# An antibody Fv against a Syntrophaceae carrier domain protein

The target was a carrier domain-containing protein from Syntrophaceae, and the sequence used may be a single domain of it.

Target sequence: MNETILTTIKGGIMDLFPDVGKIPITPQMRLGDIPDYDSMAAVNLQVFLEERFPLKVSLDMLTEDMTLGELIEYIGRYVKNN

Starting Fv: VH: QVQLVQSGAEVKKPGSSVKVSCKASGGSISDSSVSWVRQAPGQGLEWMGWIFPIFDMTNYAQKFQGRVIITADESSNTAYMELNSLKSEDTAVYYCAKPVAGFVKVGGRTRLYRGIIWGQGTMVTVSS VL: DIVLTQTPLSLPVSLGDQASISCRSSQSLLDSNGNIYLHWYLQKPGQSPKLLIYKVSIRLSGVPDRFSGSGSGTDFTLKISRVEAEDLGVYFCSQGDPNLPTTFGAGTKLELK

In silico complex, binder last:
């Protein structure tokens, strides 16, 4: 489950933010590590996540401090519980 | 903009319990974690625990394990912190807090930082 | 777990003084991508903490330029070039995590002599 979620998110990040290619996309990566990550980037990521997963994602979660691991855990728990 | 409004100040005797409420307005109590933090007079901030209401998950600081109960009621949009077996050392202002996105302009871009929205605080005084 | 140690815990000043507040982390806050998520808050009496400095050195809107943050790795400093009355209060350094306890230093009380 978490590996599938990571693979999906990794693909989305690479598509949405092509300049990320030199940064390791790992659970420890923070969203703020994405080059030029800003409010529009966060909205684009929100839309991607809500299209791929049956959940709502608040922009309050998509701040620069958020790690991919935390985001993946949130999604994984939501999917299990729903 | 989410706002957190807490219940009023309380004066308690040692050995009793207190339950502080934290009502959200302008947003949901359940869409993120809700943390409880206290501050004794003249002291720093002390994290007590959190609840993630959607998942009905709680996590308590080791110091408070067994004495603290954190709950949430989605229908009233309110979180609660109950602290049992009160001692004089528990005299403090108790805060609820939620993460919120804050915005700052840097170099022509609007960036999202992790902000914290705090309740106004609830003074709990434990004295004989 | 990360421990943030602030010094001094109390900093008596006269208005117009320069103030310097230190925050030391138990381990490096430099991530593998060169970013440091270390923040500074001010808590005025009777109020909740408010964010001043984001990611070591970025001032939030409305924060005067007399505030500056600096540092790297484990050692971080907040400087106030000329203290004003509205600057009095308790300063906290912080490292945030949305699903884990927010890590705060114990605070530095900036107060009049």
């Amino acid at each position: 489950m978490n590996e599938t979620i990571l693979t999906t998110i990794k693909g989305g990040i690479m598509d949405l933010f092509p300049d990320v290619g030199k940064i390791p996309i790992t659970p420890q990566m923070r969203l703020g590590d994405i080059p030029d990550y800003d409010s529009m980037a966060a909205v684009n990521l929100q839309v991607f996540l809500e299209e791929r997963f049956p959940l709502k994602v608040s922009l309050d979660m998509l701040t620069e401090d958020m790690t991919l691991g935390e985001l993946i855990e949130y999604i994984g728990r939501y999917v299990k519980n729903n | 903009q989410v706002q957190l409004v807490q219940s009023g100040a309380e004066v308690k005797k040692p050995g009793s319990s207190v339950k502080v409420s934290c009502k959200a307005s302008g947003g949901s109590i359940s869409d993120s974690s809700v943390s409880w933090v206290r501050q004794a007079p003249g002291q720093g901030l002390e994290w007590m625990g959190w609840i993630f209401p959607i998942f009905d998950m709680t996590n308590y600081a080791q110091k408070f394990q067994g004495r603290v109960i954190i709950t949430a009621d989605e229908s009233s949009n309110t979180a609660y912190m109950e602290l049992n077996s009160l001692k004089s050392e528990d005299t403090a202002v108790y805060y609820c807090a939620k993460p919120v996105a804050g915005f700052v302009k840097v170099g022509g871009r609007t960036r999202l930082y992790r902000g914290i929205i705090w309740g106004q605080g609830t003074m709990v005084t434990v004295s004989s | 777990d990360i421990v943030l140690t602030q010094t001094p815990l109390s900093l008596p000043v006269s208005l117009g003084d320069q103030a310097s507040i230190s925050c030391r982390s138990s381990q490096s806050l430099l991530d593998s991508n060169g970013n440091i998520y270390l923040h500074w808050y001010l808590q005025k009496p009777g109020q909740s903490p408010k964010l001043l400095i984001y990611k070591v050195s970025i001032r939030l809107s409305g924060v005067p330029d007399r505030f500056s943050g600096s540092g790297s790795g484990t050692d971080f400093t907040l400087k106030i070039s000329r203290v004003e009355a509205e600057d009095l209060g308790v300063y906290f350094c912080s490292q945030g995590d949305p699903n884990l306890p927010t890590t705060f230093g114990a605070g530095t009380k900036l107060e009049l002599k």

The site was largely acidic. It took in Asp33, the Asp36–Ser39 stretch, the Asp60–Asp65 stretch and a helix bearing Glu70, Tyr74 and Arg77. Numbering is sequential along each chain, with no antibody scheme applied. Binder residues are marked VH or VL, and all others are the target's.

Binding was never measured: every structure and outcome here is a computed prediction. Each candidate was built on the incumbent, the best design up to that point, and compared with it.

## The VH loops facing the Tyr74 helix

VH p.Phe52Tyr + p.Pro53Leu was predicted to bind better than the starting design and became the incumbent. VH Phe52 had packed on Tyr74, whereas tyrosine, with its added hydroxyl, hydrogen-bonded to Glu70. VH position 53 had no steady contact before or after, though losing proline may have let the loop resettle. VH Asp31 and VH Ile54 now lay against Tyr74, and the VH Ile54 backbone bonded to Arg77, while VH Met57 left Arg77. Neither change could be credited alone.

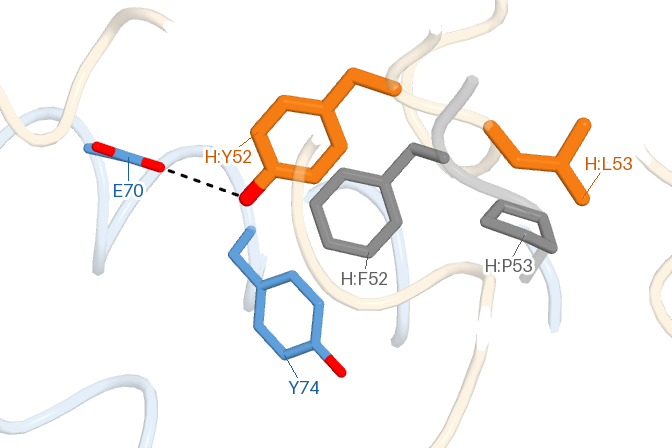
VH p.Phe52Tyr + p.Pro53Leu with Glu70 and Tyr74; in close-ups, old side chains are gray, new ones orange and target residues blue. Dashes in these pictures mark polar contacts in a single prediction; the text counts only contacts that most of the models share.

In CDR-H1, VH p.Asp31Val was expected to hurt. Valine rested on Tyr74 as aspartate had, but the VH Tyr52 bond to Glu70 and a salt bridge between VH Asp56 and Arg77 disappeared. The cost may have come from disturbing neighbouring CDR-H2.

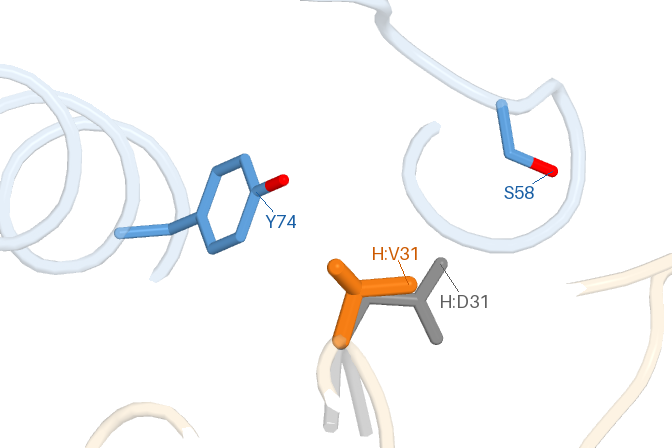
VH p.Asp31Val with Ser58 and Tyr74.

The candidate carrying VH p.Tyr52Ser + p.Arg111Tyr was predicted to bind worse. Serine, much shorter than tyrosine, no longer reached Glu70. In CDR-H3, VH Tyr111 packed on Tyr37, Asp38 and Glu64, but lacked the arginine's salt bridge to Glu64 and its hydrogen bond to the Tyr37 backbone. Either change could have been responsible.

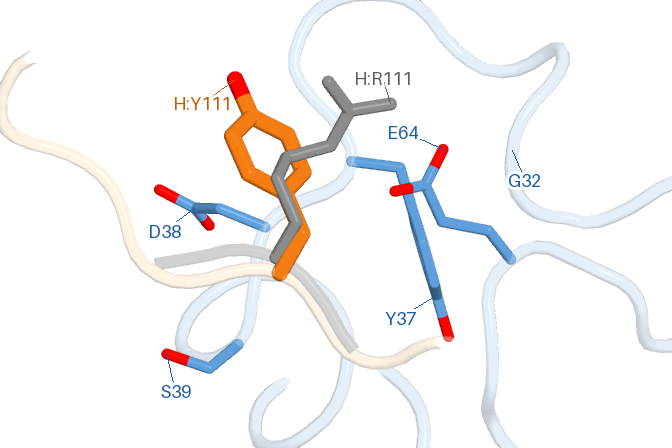
VH p.Arg111Tyr with Gly32, Tyr37, Asp38, Ser39 and Glu64.

## CDR-H3 and the surroundings of Asp65

VH p.Leu112Tyr was expected to hurt badly. Leucine had sat against Ser39, Ala42 and Thr63 while its backbone hydrogen-bonded to that of Glu64. With tyrosine, the complex could not be modelled reliably. A long, rigid ring was probably too much for this space.

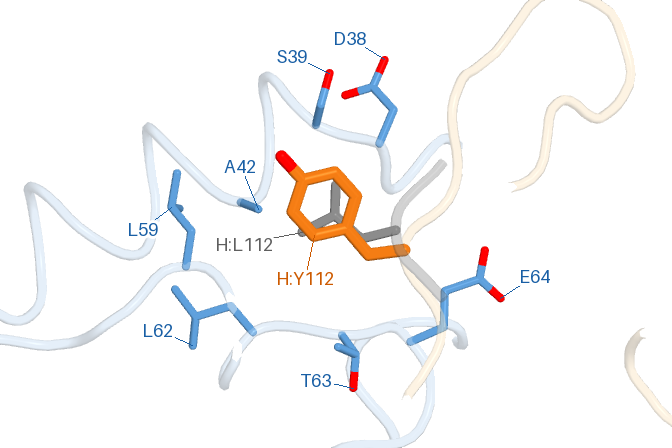
VH p.Leu112Tyr with Asp38, Ser39, Ala42, Leu59, Leu62, Thr63 and Glu64.

With VH p.Asp31Pro + p.Tyr113Asp, predicted binding was far worse, and no dependable arrangement emerged. VH Asp31 had packed on Tyr74, and VH Tyr113 had only grazed Thr63. Proline may have distorted CDR-H1, or the new aspartate may have been unwelcome near an acidic surface; the pair did not distinguish these possibilities.

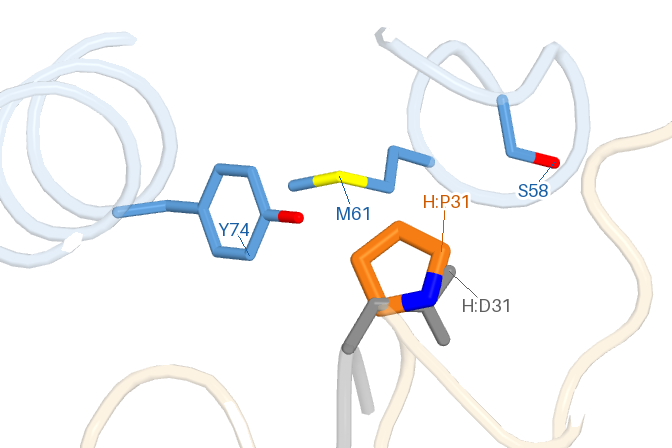
VH p.Asp31Pro, laid onto the earlier design's pose, with Ser58, Met61 and Tyr74.

VH p.Tyr52Asn + p.Arg114Lys left predicted binding about the same, and the incumbent stayed. Asparagine only brushed Glu70, and VH Phe55 came away from Tyr74 and Arg77. Lysine kept the arginine's packing on Asp65 and added a salt bridge to it. Gains may have offset losses, but the VH Tyr52 hydrogen bond was evidently dispensable in this combination.

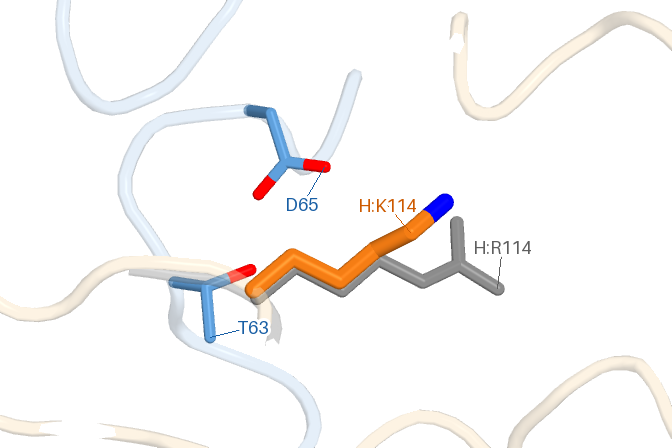
VH p.Arg114Lys with Thr63 and Asp65.

In CDR-L1, VL p.Tyr37Lys was predicted to bind much worse. The tyrosine had lain against Arg30 and Asp65, and the lysine candidate had no trustworthy placement on the target. Lysine might have paired with Asp65, but it removed a flat packing surface and could have been repelled by Arg30.

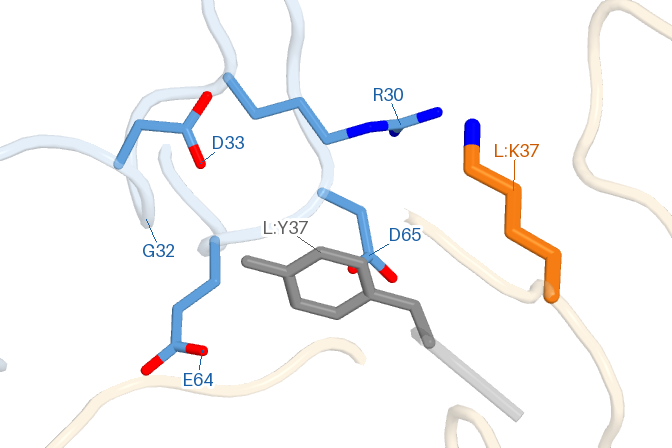
VL p.Tyr37Lys, laid onto the earlier design's pose, with Arg30, Gly32, Asp33, Glu64 and Asp65.

VH p.Arg114Leu was expected to hurt severely. Arginine had packed on Asp65, and with leucine the binding mode became uncertain. Since lysine had been tolerated here in a paired change, the position probably needed a long, positively charged side chain beside that carboxylate.

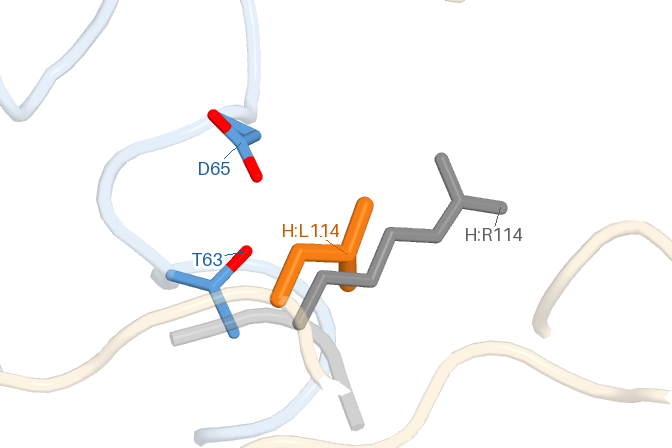
VH p.Arg114Leu with Thr63 and Asp65.

For VH p.Phe103Trp, the prediction was worse binding. Both rings of this CDR-H3 position, old and new, packed on Ser39, and the candidate even gained a salt bridge between VL Lys55 and Glu64. The contacts did not explain the decline.

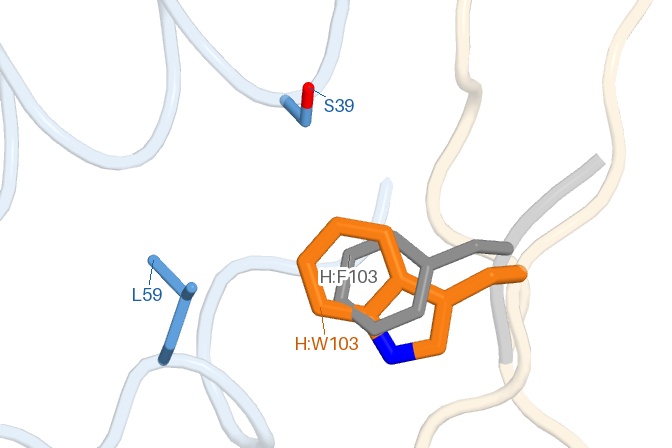
VH p.Phe103Trp with Ser39 and Leu59.

## CDR-H2, CDR-L1 and the loop between them

VH p.Tyr52His + VL p.Asn33Lys was expected to make little difference and was not kept. Histidine preserved the hydrogen bond to Glu70, although VH Phe55 lost touch with Tyr74 and Arg77. VL Asn33 had packed on and hydrogen-bonded to Asp33. Lysine formed no salt bridge in its place and merely skimmed Gln28 and Arg30, so the asparagine's contact did not appear essential.

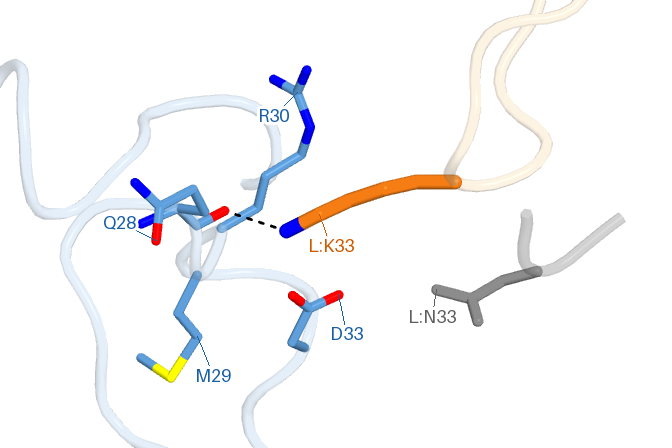
VL p.Asn33Lys with Gln28, Met29, Arg30 and Asp33, the old binder laid onto the new pose.

VH p.Ile54Met + p.Arg111Tyr was predicted to bind far worse, and the complex could not be placed with confidence. VH Ile54 had packed on Tyr74 and Arg77, while VH Arg111 had paired with Glu64. Flexible methionine may have fitted the helix less well than branched isoleucine. The arginine's charge was lost too, however, and the partner change differed from that of the earlier VH Tyr111 candidate, so the blame could not be assigned.

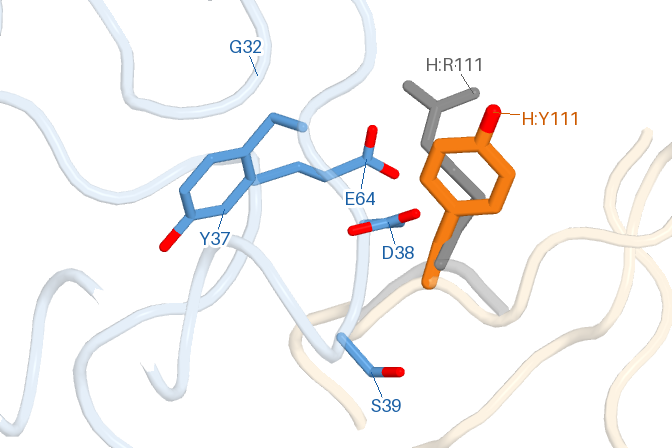
VH p.Arg111Tyr with Gly32, Tyr37, Asp38, Ser39 and Glu64.

Together, VH p.Arg111Trp + VL p.Tyr37Trp were expected to hurt greatly. VH Trp111 lay on Asp36, Tyr37 and Asp38 without the arginine's salt bridge to Glu64. VL Trp37 kept the tyrosine's contacts with Arg30 and Asp65 and also reached Glu64, while VH Tyr52 lost its bond to Glu70. Added aromatic surface apparently did not make up for the missing polar interactions.

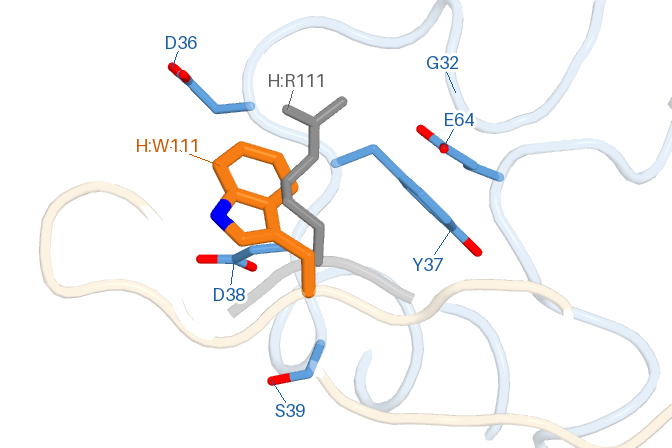
VH p.Arg111Trp with Gly32, Asp36, Tyr37, Asp38, Ser39 and Glu64.

## Around Ser39 and Glu64

VH p.Thr110His was predicted to bind worse. The backbone hydrogen bonds from this position to Ser39 survived, but histidine lost the threonine's packing on that residue. The flat, polar ring probably fitted Ser39 less closely.

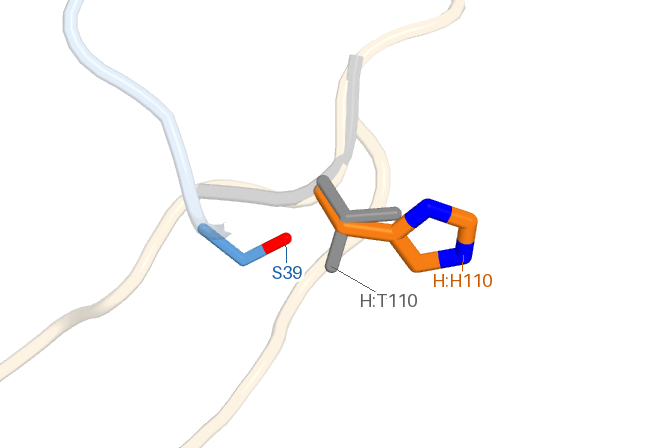
VH p.Thr110His with Ser39.

VH p.Tyr113Trp brought a large drop in predicted binding. Tyrosine had scarcely met Thr63, and tryptophan made only glancing contact with Thr63 and Glu64. Such light contacts did not account for the result, though the residue might have helped to shape CDR-H3.

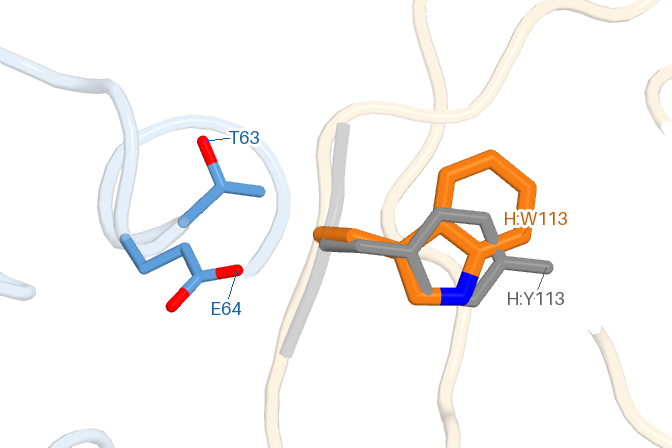
VH p.Tyr113Trp with Thr63 and Glu64.

VH p.Leu112Ile was expected to help, and this candidate became the incumbent. Isoleucine retained the leucine's packing on Ser39, Ala42 and Thr63 and the backbone bond to Glu64, and it also reached Tyr37. Nearby, VH Arg109 gained a hydrogen bond to the Asp36 backbone, and VL Tyr54 packed on Glu64. Isoleucine has the same size as leucine but branches closer to the backbone, which plausibly gave a better fit where tyrosine had seemed too large.

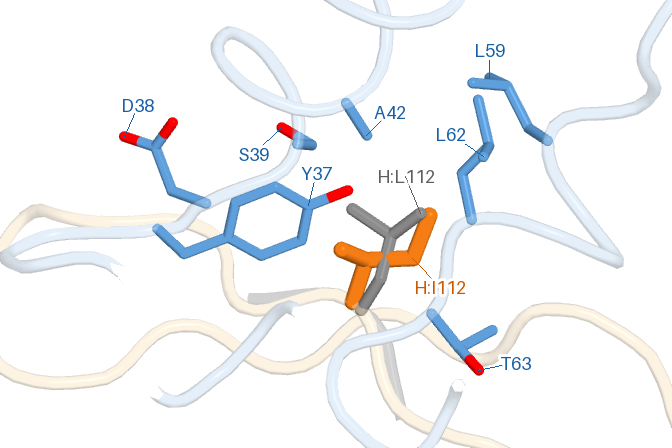
VH p.Leu112Ile with Tyr37, Asp38, Ser39, Ala42, Leu59, Leu62 and Thr63.

On the new incumbent, VH p.Arg111Val + VL p.Asn33Ser was predicted to bind much worse and yielded no reliable complex. Valine could not reproduce the arginine's salt bridge to Glu64, and serine shortened the side chain that had bonded to Asp33. The arginine was the likelier cause, since VL Asn33 had been replaced earlier without a net penalty, but this was not tested separately.

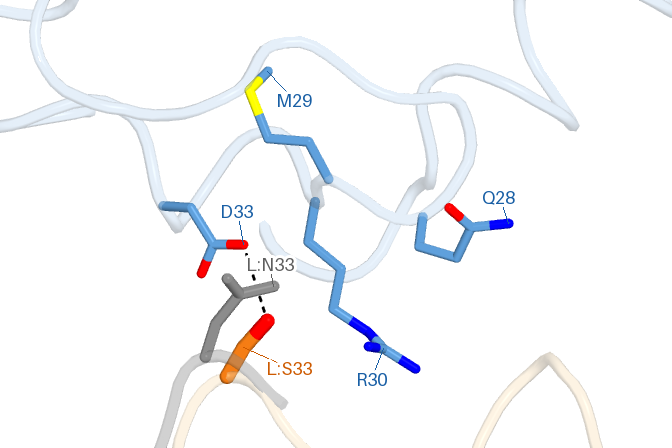
VL p.Asn33Ser with Gln28, Met29, Arg30 and Asp33.

VH p.Thr110Leu was expected neither to help nor to hurt appreciably, so threonine stayed. Leucine kept both the backbone bonds and the packing on Ser39, although VH Arg109 lost its bond to the Asp36 backbone. Set beside the histidine result, this suggested that close packing mattered more than threonine's hydroxyl.

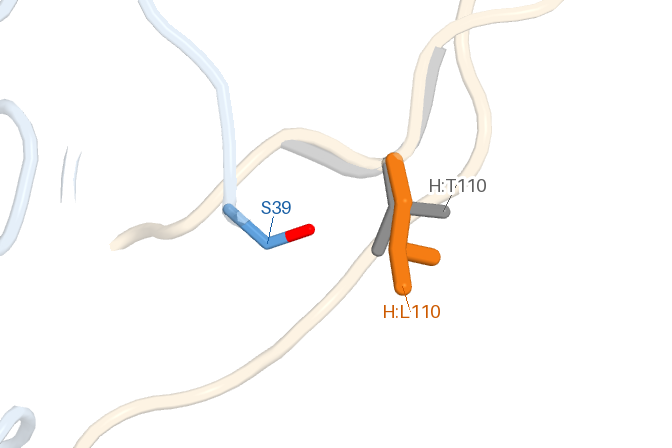
VH p.Thr110Leu with Ser39.

In the framework, VL p.Tyr54Glu was predicted to bind far worse. Tyrosine had packed on and hydrogen-bonded to Glu64, whereas glutamate put a negative charge close to Asp65. Repulsion probably shifted the Fv, as VH Asp31 left Tyr74, VH Tyr52 left Glu70 and VH Ile112 left Ser39. A new salt bridge between VH Arg114 and Asp65 did not compensate.

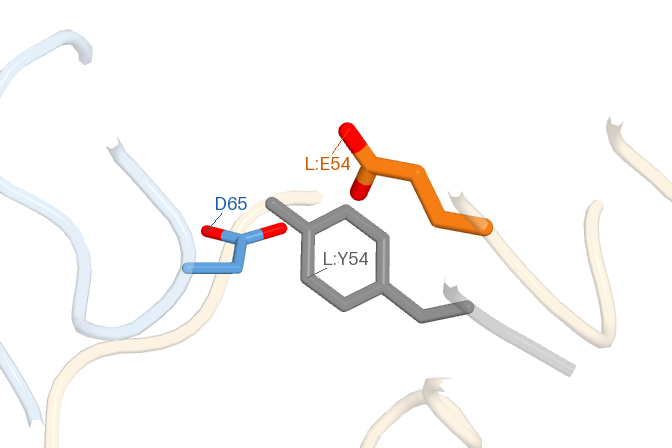
VL p.Tyr54Glu with Asp65, the old binder laid onto the new pose.

## The whole interface

The best design carried VH p.Phe52Tyr + p.Pro53Leu + p.Leu112Ile, with VL unchanged. It was predicted to bind far better than the starting Fv, and its modelled interface was moderately confident.

Final Fv: VH: QVQLVQSGAEVKKPGSSVKVSCKASGGSISDSSVSWVRQAPGQGLEWMGWIYLIFDMTNYAQKFQGRVIITADESSNTAYMELNSLKSEDTAVYYCAKPVAGFVKVGGRTRIYRGIIWGQGTMVTVSS VL: DIVLTQTPLSLPVSLGDQASISCRSSQSLLDSNGNIYLHWYLQKPGQSPKLLIYKVSIRLSGVPDRFSGSGSGTDFTLKISRVEAEDLGVYFCSQGDPNLPTTFGAGTKLELK

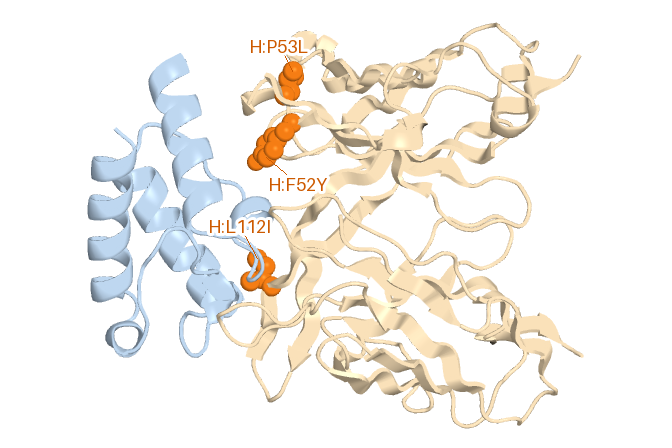
The final complex, with the target pale blue, the binder pale orange and side chains that differ from the start as orange spheres.

At the centre, the predictions favored a CDR-H3 whose backbone bonded to Ser39 and Glu64, through VH positions 110 and 112. VH position 112 suited a medium-sized aliphatic side chain, with isoleucine ahead of leucine and tyrosine far behind. VH position 110 accepted threonine or leucine, which both packed on Ser39, and did worse with histidine.

Around that centre, they favored positive charge facing the target's carboxylates. VH Arg114 lay on Asp65 and, in the final model, paired with Glu70; lysine was tolerated there in a paired change, and leucine was not tolerated. VH Arg111 paired with Glu64, and every candidate lacking it fared worse, though each carried a second change. VH Arg109 bridged to Asp36 and Asp38 but was never varied.

On the flanks, the predictions favored keeping VL Tyr37 against Arg30 and Asp65, and VL Tyr54 against Glu64. Along the helix, the favored arrangement had VH Tyr52 bonded to Glu70, with VH Asp31, VH Ile54 and VH Phe55 covering Tyr74. Histidine or asparagine at VH position 52 held level in paired changes.

The predictions argued against a negative charge beside Asp65, lysine in place of VL Tyr37, valine in place of VH Asp31, and enlarging VH Phe103 or VH Tyr113 to tryptophan.